The starting design was a 67-residue minibinder that laid two helices against a largely helical surface of a bacterial Crp/Fnr family transcriptional regulator. All structures and outcomes described here were predicted computationally, and none was tested by experiment.

Target sequence: MHFVPKQQKLAADQQRLLDLFDRLDSQQRQTLLSFAAFLSSQESVESEPEEEGIHEPKQIERPQEESVVKAIKRLSESYFMLERERLLDETSSLMMAHMMQGRDAESVIDELEALFARHYQNYLDDR

Starting binder sequence: PPSPEEEARRRVLRLARPYLERLLDIDGDEEEEALTREVRRELHAAYARILRALIRRRRRRRRRRRR

Co-folded model of the target and the binder:
Amino acid sequence: MHFVPKQQKLAADQQRLLDLFDRLDSQQRQTLLSFAAFLSSQESVESEPEEEGIHEPKQIERPQEESVVKAIKRLSESYFMLERERLLDETSSLMMAHMMQGRDAESVIDELEALFARHYQNYLDDR
Amino acid sequence: PPSPEEEARRRVLRLARPYLERLLDIDGDEEEEALTREVRRELHAAYARILRALIRRRRRRRRRRRR
């Protein structure tokens, strides 16, 4: 009995999208479909399904002079696999130390790098 | 227990979060610098207000405990 698997089961996000679509009128549905078509045409046909594997940080060099905001953006790109919500309180606290307490950017960026590396280690431990 | 200053910083941090998220979404050095200056000014003002309120509350609690 090879028909047992229902290969057409929708993922949770797919079902949510269909539920929202049902609530739209015809013009809104056309707009949504046009935007989805545009997004899918921008993704390369080389794009792969999202893998459950372990991701490694991108190697992005630290500039010689860098703002704290730019450093957070760079580290967020390097550590793209980390959840932003888990980092938000700690990165905001370090931005706050720079902006309000006068800590120099270089020192704060050093702590940001350690912060992201620590969260990446937790990511590896969690798999 | 946390000092009034530490508690004020914690409260300001929670208020600041949407602004800090905006900073991370902005592309452009000039826009980033302008928003940073604005956010810094607003956070200093909020910190001063919150700290004053916390110090008043602590002084009232200390007087009640002595009586």

On the binder's first helix, V12, L13, L20, L23 and L24 covered a mostly nonpolar strip running from target M96 to V69 and I72, while binder R17 paired with target D89. The connecting loop made a backbone hydrogen bond from I26 to target K73. The second helix began with a salt bridge from D29 to target K70 and continued across target M99 and M100. Each mutant was made from, and compared with, the best design so far, termed the baseline.

Y19R/R40N was predicted to be strongly advantageous. Binder position 19 had no steady target contact with either side chain, and the shorter, neutral N40 rested on target M99 as the arginine had. Elsewhere, binder A16 reached target M96, L20 reached target I72 and R17 added a salt bridge to target E85, although E32 lost its hydrogen bond to target S67. The first helix may have seated better, but neither replacement could be credited alone. This mutant became the baseline.

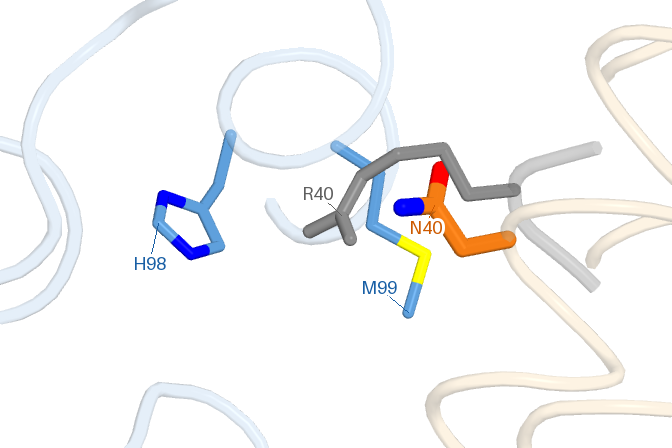
Binder R40N near target H98 and M99, with the old side chain in gray, the new one in orange and target residues in blue. Each close-up shows one of several predicted models, with close polar atoms joined by dashes; the description keeps to bonds found in a majority of the models.

For E21R/L43K, the prediction was severely damaging, and the binder could not be placed reliably. In the baseline, binder E21 lay against target L88, close to the like-charged E85, and binder L43 grazed a methionine-rich patch. Any relief of repulsion at position 21 may have been outweighed by bringing a charged lysine to that nonpolar patch.

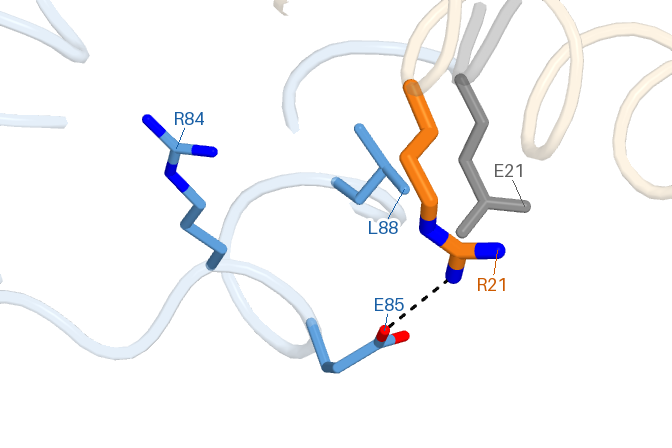
Binder E21R with target R84, E85 and L88.

L13H/L20N was predicted to be highly damaging and yielded no dependable binding arrangement. Binder L13 had covered target S92, S93 and M96, while L20 had nestled among target I72, L88, T91, S92 and M95. Polar side chains are costly to strip of water, so they probably substituted poorly for these leucines.

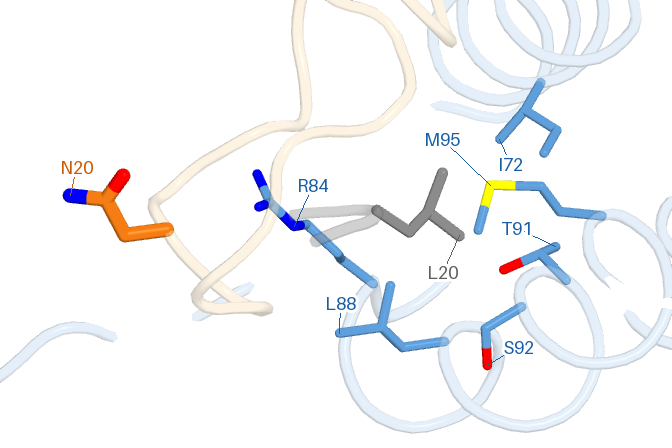
Binder L20N, overlaid on the baseline pose, among target I72, L88, T91, S92 and M95.

The R17T/H44Y pair was strongly damaging in the prediction. Binder T17 still touched target L88 and formed a hydrogen bond to target S92, but the arginine's salt bridges to target E85 and D89 were gone. Binder Y44 stayed on target M100 and added a hydrogen bond to its backbone. The new bonds apparently did not make up for the lost charge pairing.

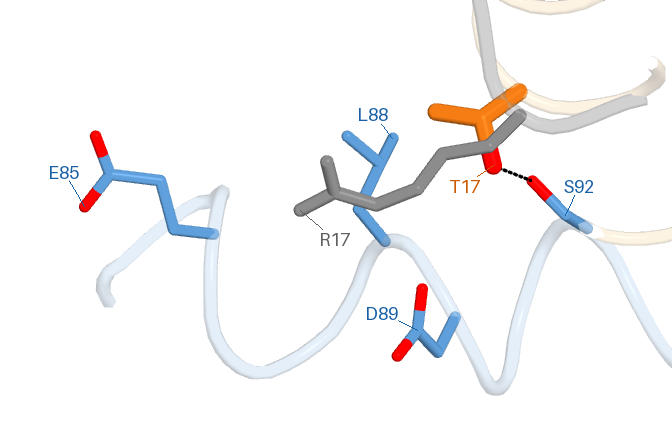
Binder R17T beside target E85, L88, D89 and S92.

A heavily damaging effect was predicted for L13T/E21Y. Binder T13 retained the leucine's target neighbors, and Y21 kept target L88 while gaining a hydrogen bond to target E85, so the local contacts explained little. Threonine's smaller nonpolar surface may have mattered, as may the separation of binder L20 from target I72.

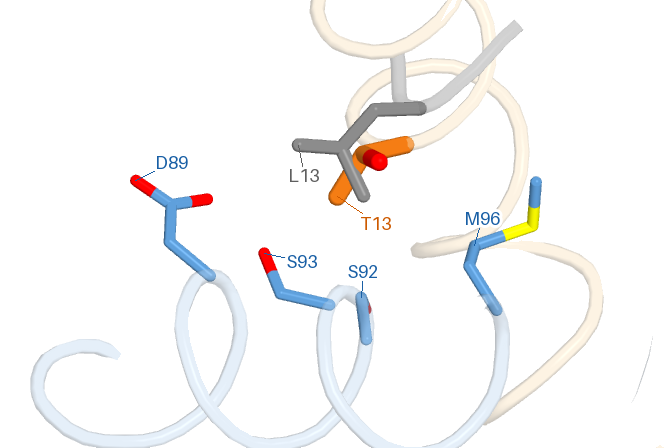
Binder L13T with target D89, S92, S93 and M96.

L20E/E21Q was predicted to be severely damaging, leaving the binder's position uncertain. The pair in effect moved a negative charge from binder position 21 into the site where L20 had met target I72, L88 and M95. The cost of burying a carboxylate among those side chains was the likeliest cause.

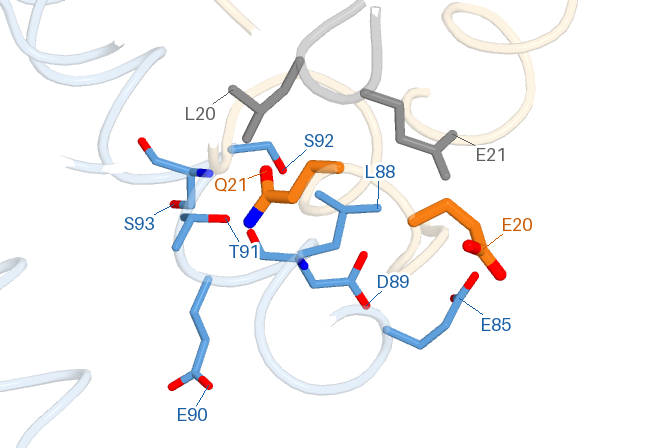
Binder L20E/E21Q, superimposed on the baseline pose, near target E85, L88, D89, T91 and S92.

The replacements N40S/H44N were predicted to be damaging. Binder S40 traded packing against target M99 for a hydrogen bond to its backbone, while N44 remained on target M100. On the first helix, the recently gained contacts of A16, R17 and L20 with target M96, E85 and I72, respectively, disappeared. This suggested that changes on the second helix could alter how the first one sat.

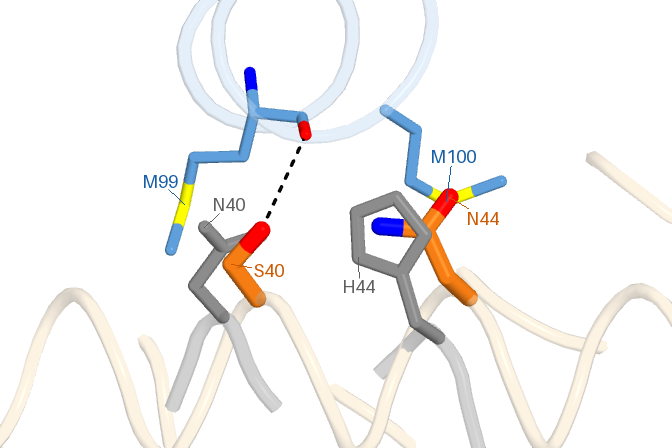
Binder N40S/H44N against target M99 and M100.

With R17E/E21Y, the computed effect was strongly damaging. Charge reversal at binder position 17 removed the salt bridges to target E85 and D89 and put a carboxylate near the latter, where repulsion would be expected. Binder Y21 held on to target L88, but L20 drew away from target I72 and L88, and A16 from target M96.

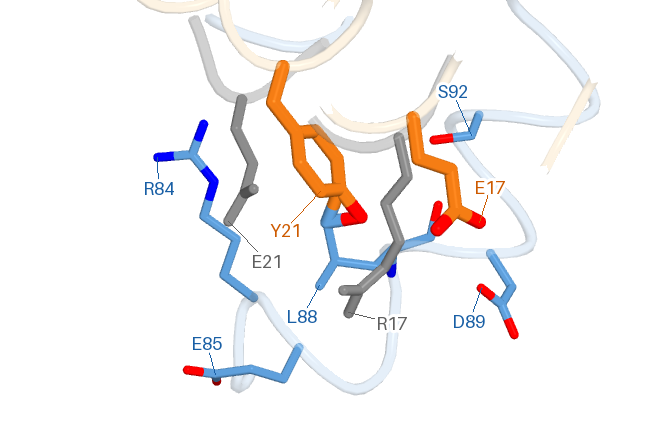
Binder R17E/E21Y with target R84, E85, L88, D89 and S92.

V12L/L24E was predicted to be highly damaging. Both residues found new partners: binder L12 extended to target M100, and E24 formed a salt bridge with target R84, keeping target I72 but leaving K73. However, binder A16 lost target M96, and L20 lost target I72 and L88. The gains at either end of the helix seemed to come at the expense of packing in its middle.

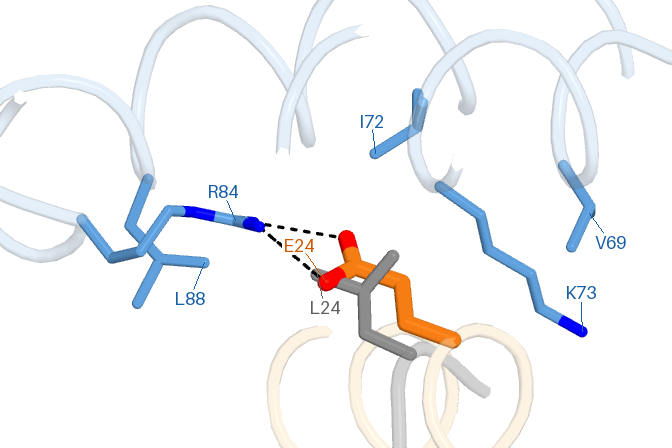
Binder L24E among target V69, I72, K73, R84 and L88.

The prediction for R17Y/E32R was severely damaging. Binder Y17 lay along target L88, D89 and S92 and hydrogen-bonded to D89, but lacked the charge for a salt bridge. Binder E32 had paired with target K70 and K73, whereas R32 brought a like charge close to K73. Losing electrostatic complementarity at two separate patches plausibly accounted for the result.

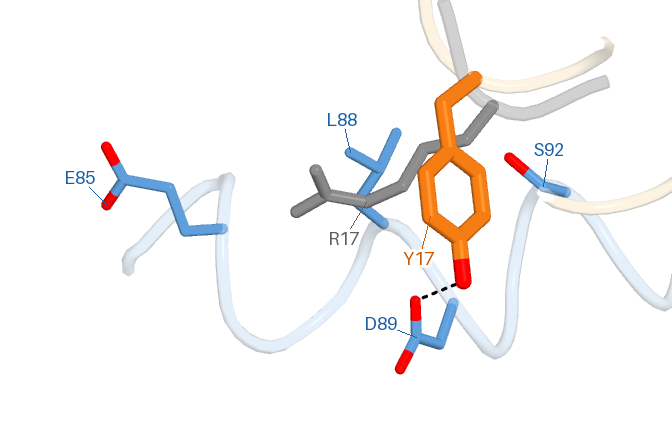
Binder R17Y alongside target E85, L88, D89 and S92.

P18F/R22Q was predicted to be advantageous. Neither original residue had held a steady contact, and binder Q22 made none, but F18 reached target F35. Binder L43 also settled against target M100. The aromatic contact was a plausible source of the gain, as was removing a proline from a helix, although a contribution from Q22 could not be excluded. Both replacements joined Y19R/R40N in the new baseline.

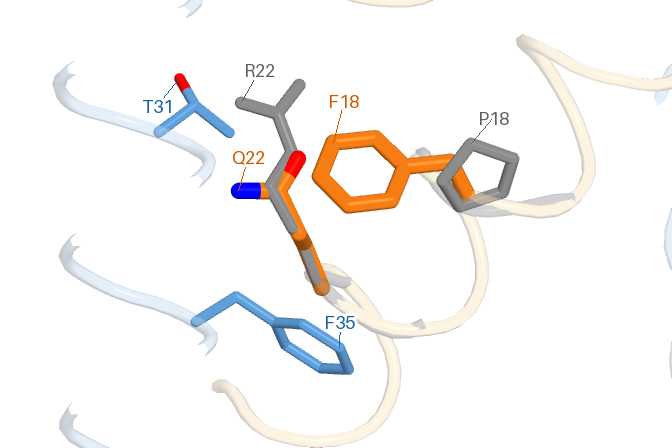
Binder P18F/R22Q near target T31 and F35, with the previous binder overlaid on the new pose.

Against this baseline, R9A/E21Q was predicted to be damaging. Alanine removed the glancing contact of binder R9 with target M96 and Q101, while binder Q21 leaned on target L88 just as the glutamate had. These small differences offered no clear explanation.

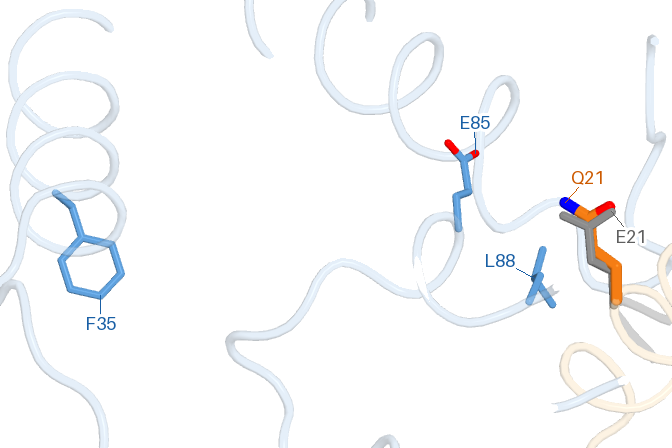
Binder E21Q with target F35, E85 and L88.

E6Q/E33D was predicted to be tolerated, with essentially no net change. Binder position 6 remained without a steady partner. Binder D33 gained a salt bridge to target K70 as neighboring E32 ceased to pack against that lysine. Another acid may have added little where binder D29 and E32 already supplied negative charge, and the pair was not carried forward.

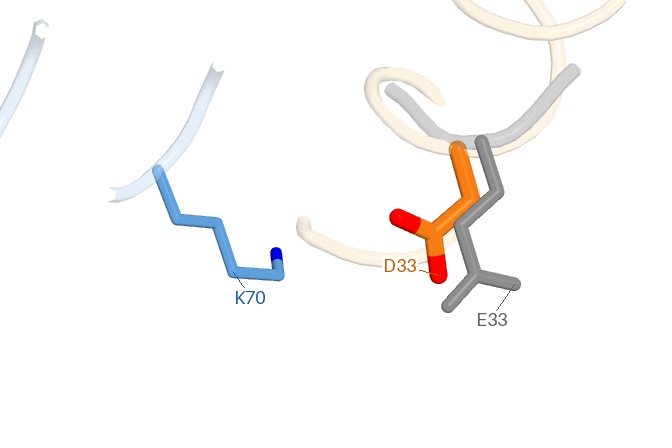
Binder E33D next to target K70.

A damaging effect was computed for R9A/A16G. Binder A9 again had no steady contact, and G16 only brushed the surface where the alanine methyl had met target M96. Binder V12 also lost target M96, and L13 lost target S92 and S93, although L43 picked up M96. Glycine may have loosened this stretch through both its small size and its low helix propensity.

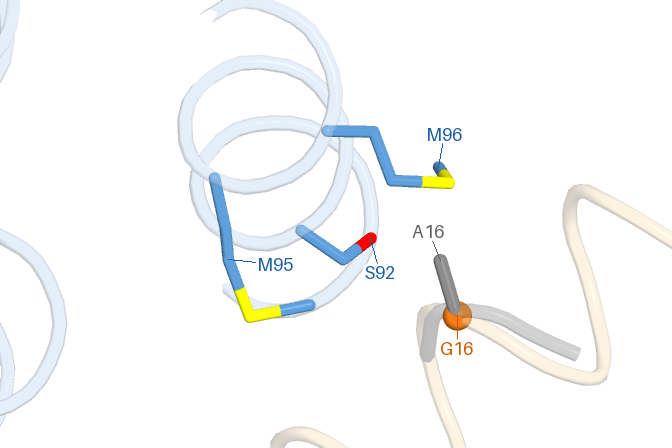
Binder A16G facing target S92, M95 and M96.

L24F/I26R was predicted to be severely damaging, and no reliable complex emerged. Binder L24 had fitted against target I72 and K73, beside the backbone hydrogen bond from binder I26 to that lysine. A bulky ring could have crowded the site, or the arginine could have been repelled by the basic target surface nearby.

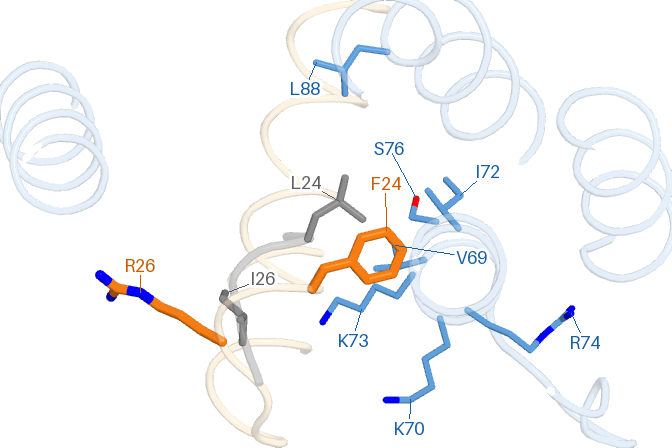
Binder L24F/I26R, placed on the baseline pose, near target V69, K70, I72, K73 and R74.

The R9K/I26L mutant was damaging by prediction. Binder L26 preserved the backbone hydrogen bond to target K73, while K9 lacked the arginine's light contact with target M96 and Q101. Binder L13 lost target S92, and N40 lost target M99. Why such conservative replacements should disturb these other sites was unclear.

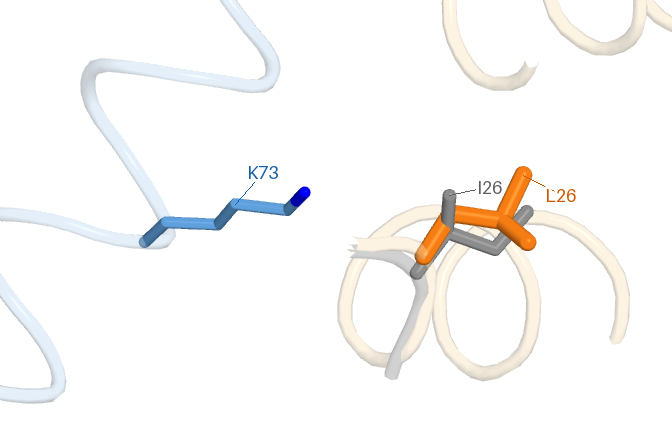
Binder I26L beside target K73.

R17A/I26Y was predicted to be strongly damaging. Binder A17 still touched target L88 but could not pair with target E85 or D89, whereas Y26 maintained the backbone bond to target K73. Binder E32, V39 and L43 also lost packing against target K70, M99 and M100, respectively. As with the other replacements of R17, removal of the positive charge was a likely contributor.

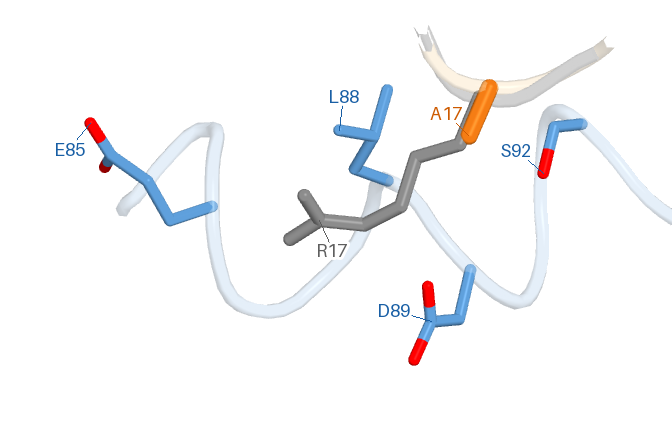
Binder R17A with target E85, L88, D89 and S92.

For L20M/E38A, the predicted effect was damaging. Binder M20 kept target I72, L88, T91 and M95 but not S92. Binder position 38 had no steady contact before or after, though adjacent V39 lost target M99. Methionine appeared to suit the site better than asparagine or glutamate had, yet perhaps fitted less snugly than branched leucine.

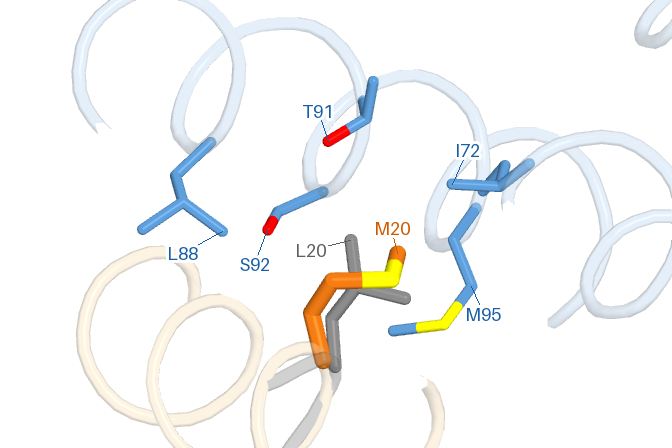
Binder L20M among target I72, L88, T91, S92 and M95.

L13T/I26E was predicted to be highly damaging and gave no trustworthy placement of the binder. Threonine shortened the side chain that had covered target S92, S93 and M96, and it favors helices less than leucine does. Because binder I26 had bonded to target K73 through its backbone, the contacts left the glutamate's role unresolved.

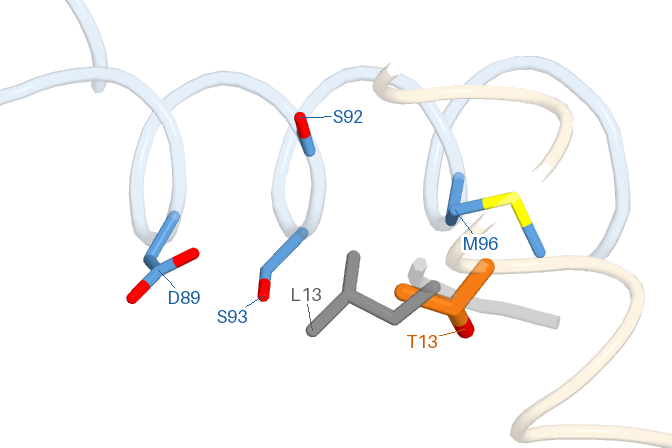
Binder L13T, overlaid on the baseline pose, with target D89, S92, S93 and M96.

The best design overall was P18F/Y19R/R22Q/R40N. Together, these replacements were predicted to be strongly advantageous relative to the starting design, and the interface was modelled with confidence.

Final binder sequence: PPSPEEEARRRVLRLARFRLEQLLDIDGDEEEEALTREVNRELHAAYARILRALIRRRRRRRRRRRR

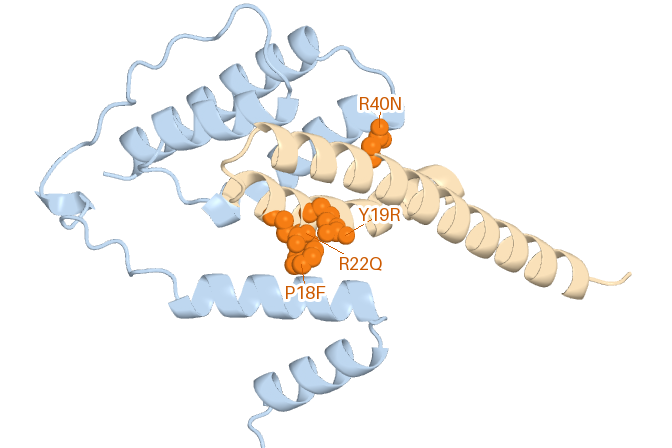
The whole final complex, with the target in pale blue, the binder in pale orange and the side chains that differ from the start as orange spheres.

The predictions favored a binder with a nonpolar first-helix face flanked by complementary charges, although replacements always came in pairs and preferences at single positions were therefore inferred. Leucines at binder positions 13, 20 and 24 formed the core, with L20 set among target I72, L88 and M95. Binder V12 and A16 supported them at target M96, and an aromatic residue at position 18 extended the interface to target F35. On one flank, arginine was preferred at binder position 17, opposite target E85 and D89. On the other, acidic binder D29 and E32 met the basic patch of target K70 and K73, with backbone hydrogen bonds from binder L23 and I26 to K73 and a salt bridge from binder D25 to target R84. Along the second helix, the favored arrangement placed V39, N40, L43, H44 and Y47 over target M99 and M100.

The predictions disfavored mutants that put polar or charged side chains in place of the core leucines, removed the charge at binder position 17 or reversed it at 32, or introduced glycine at 16 or lysine at 43. Even the nonpolar replacements L20M and L24F occurred only in poorer designs, as did every change to binder R9, E21, I26 or H44. A new hydrogen bond or salt bridge was not enough to improve a design when the central packing or the existing charge pairs were lost along the way.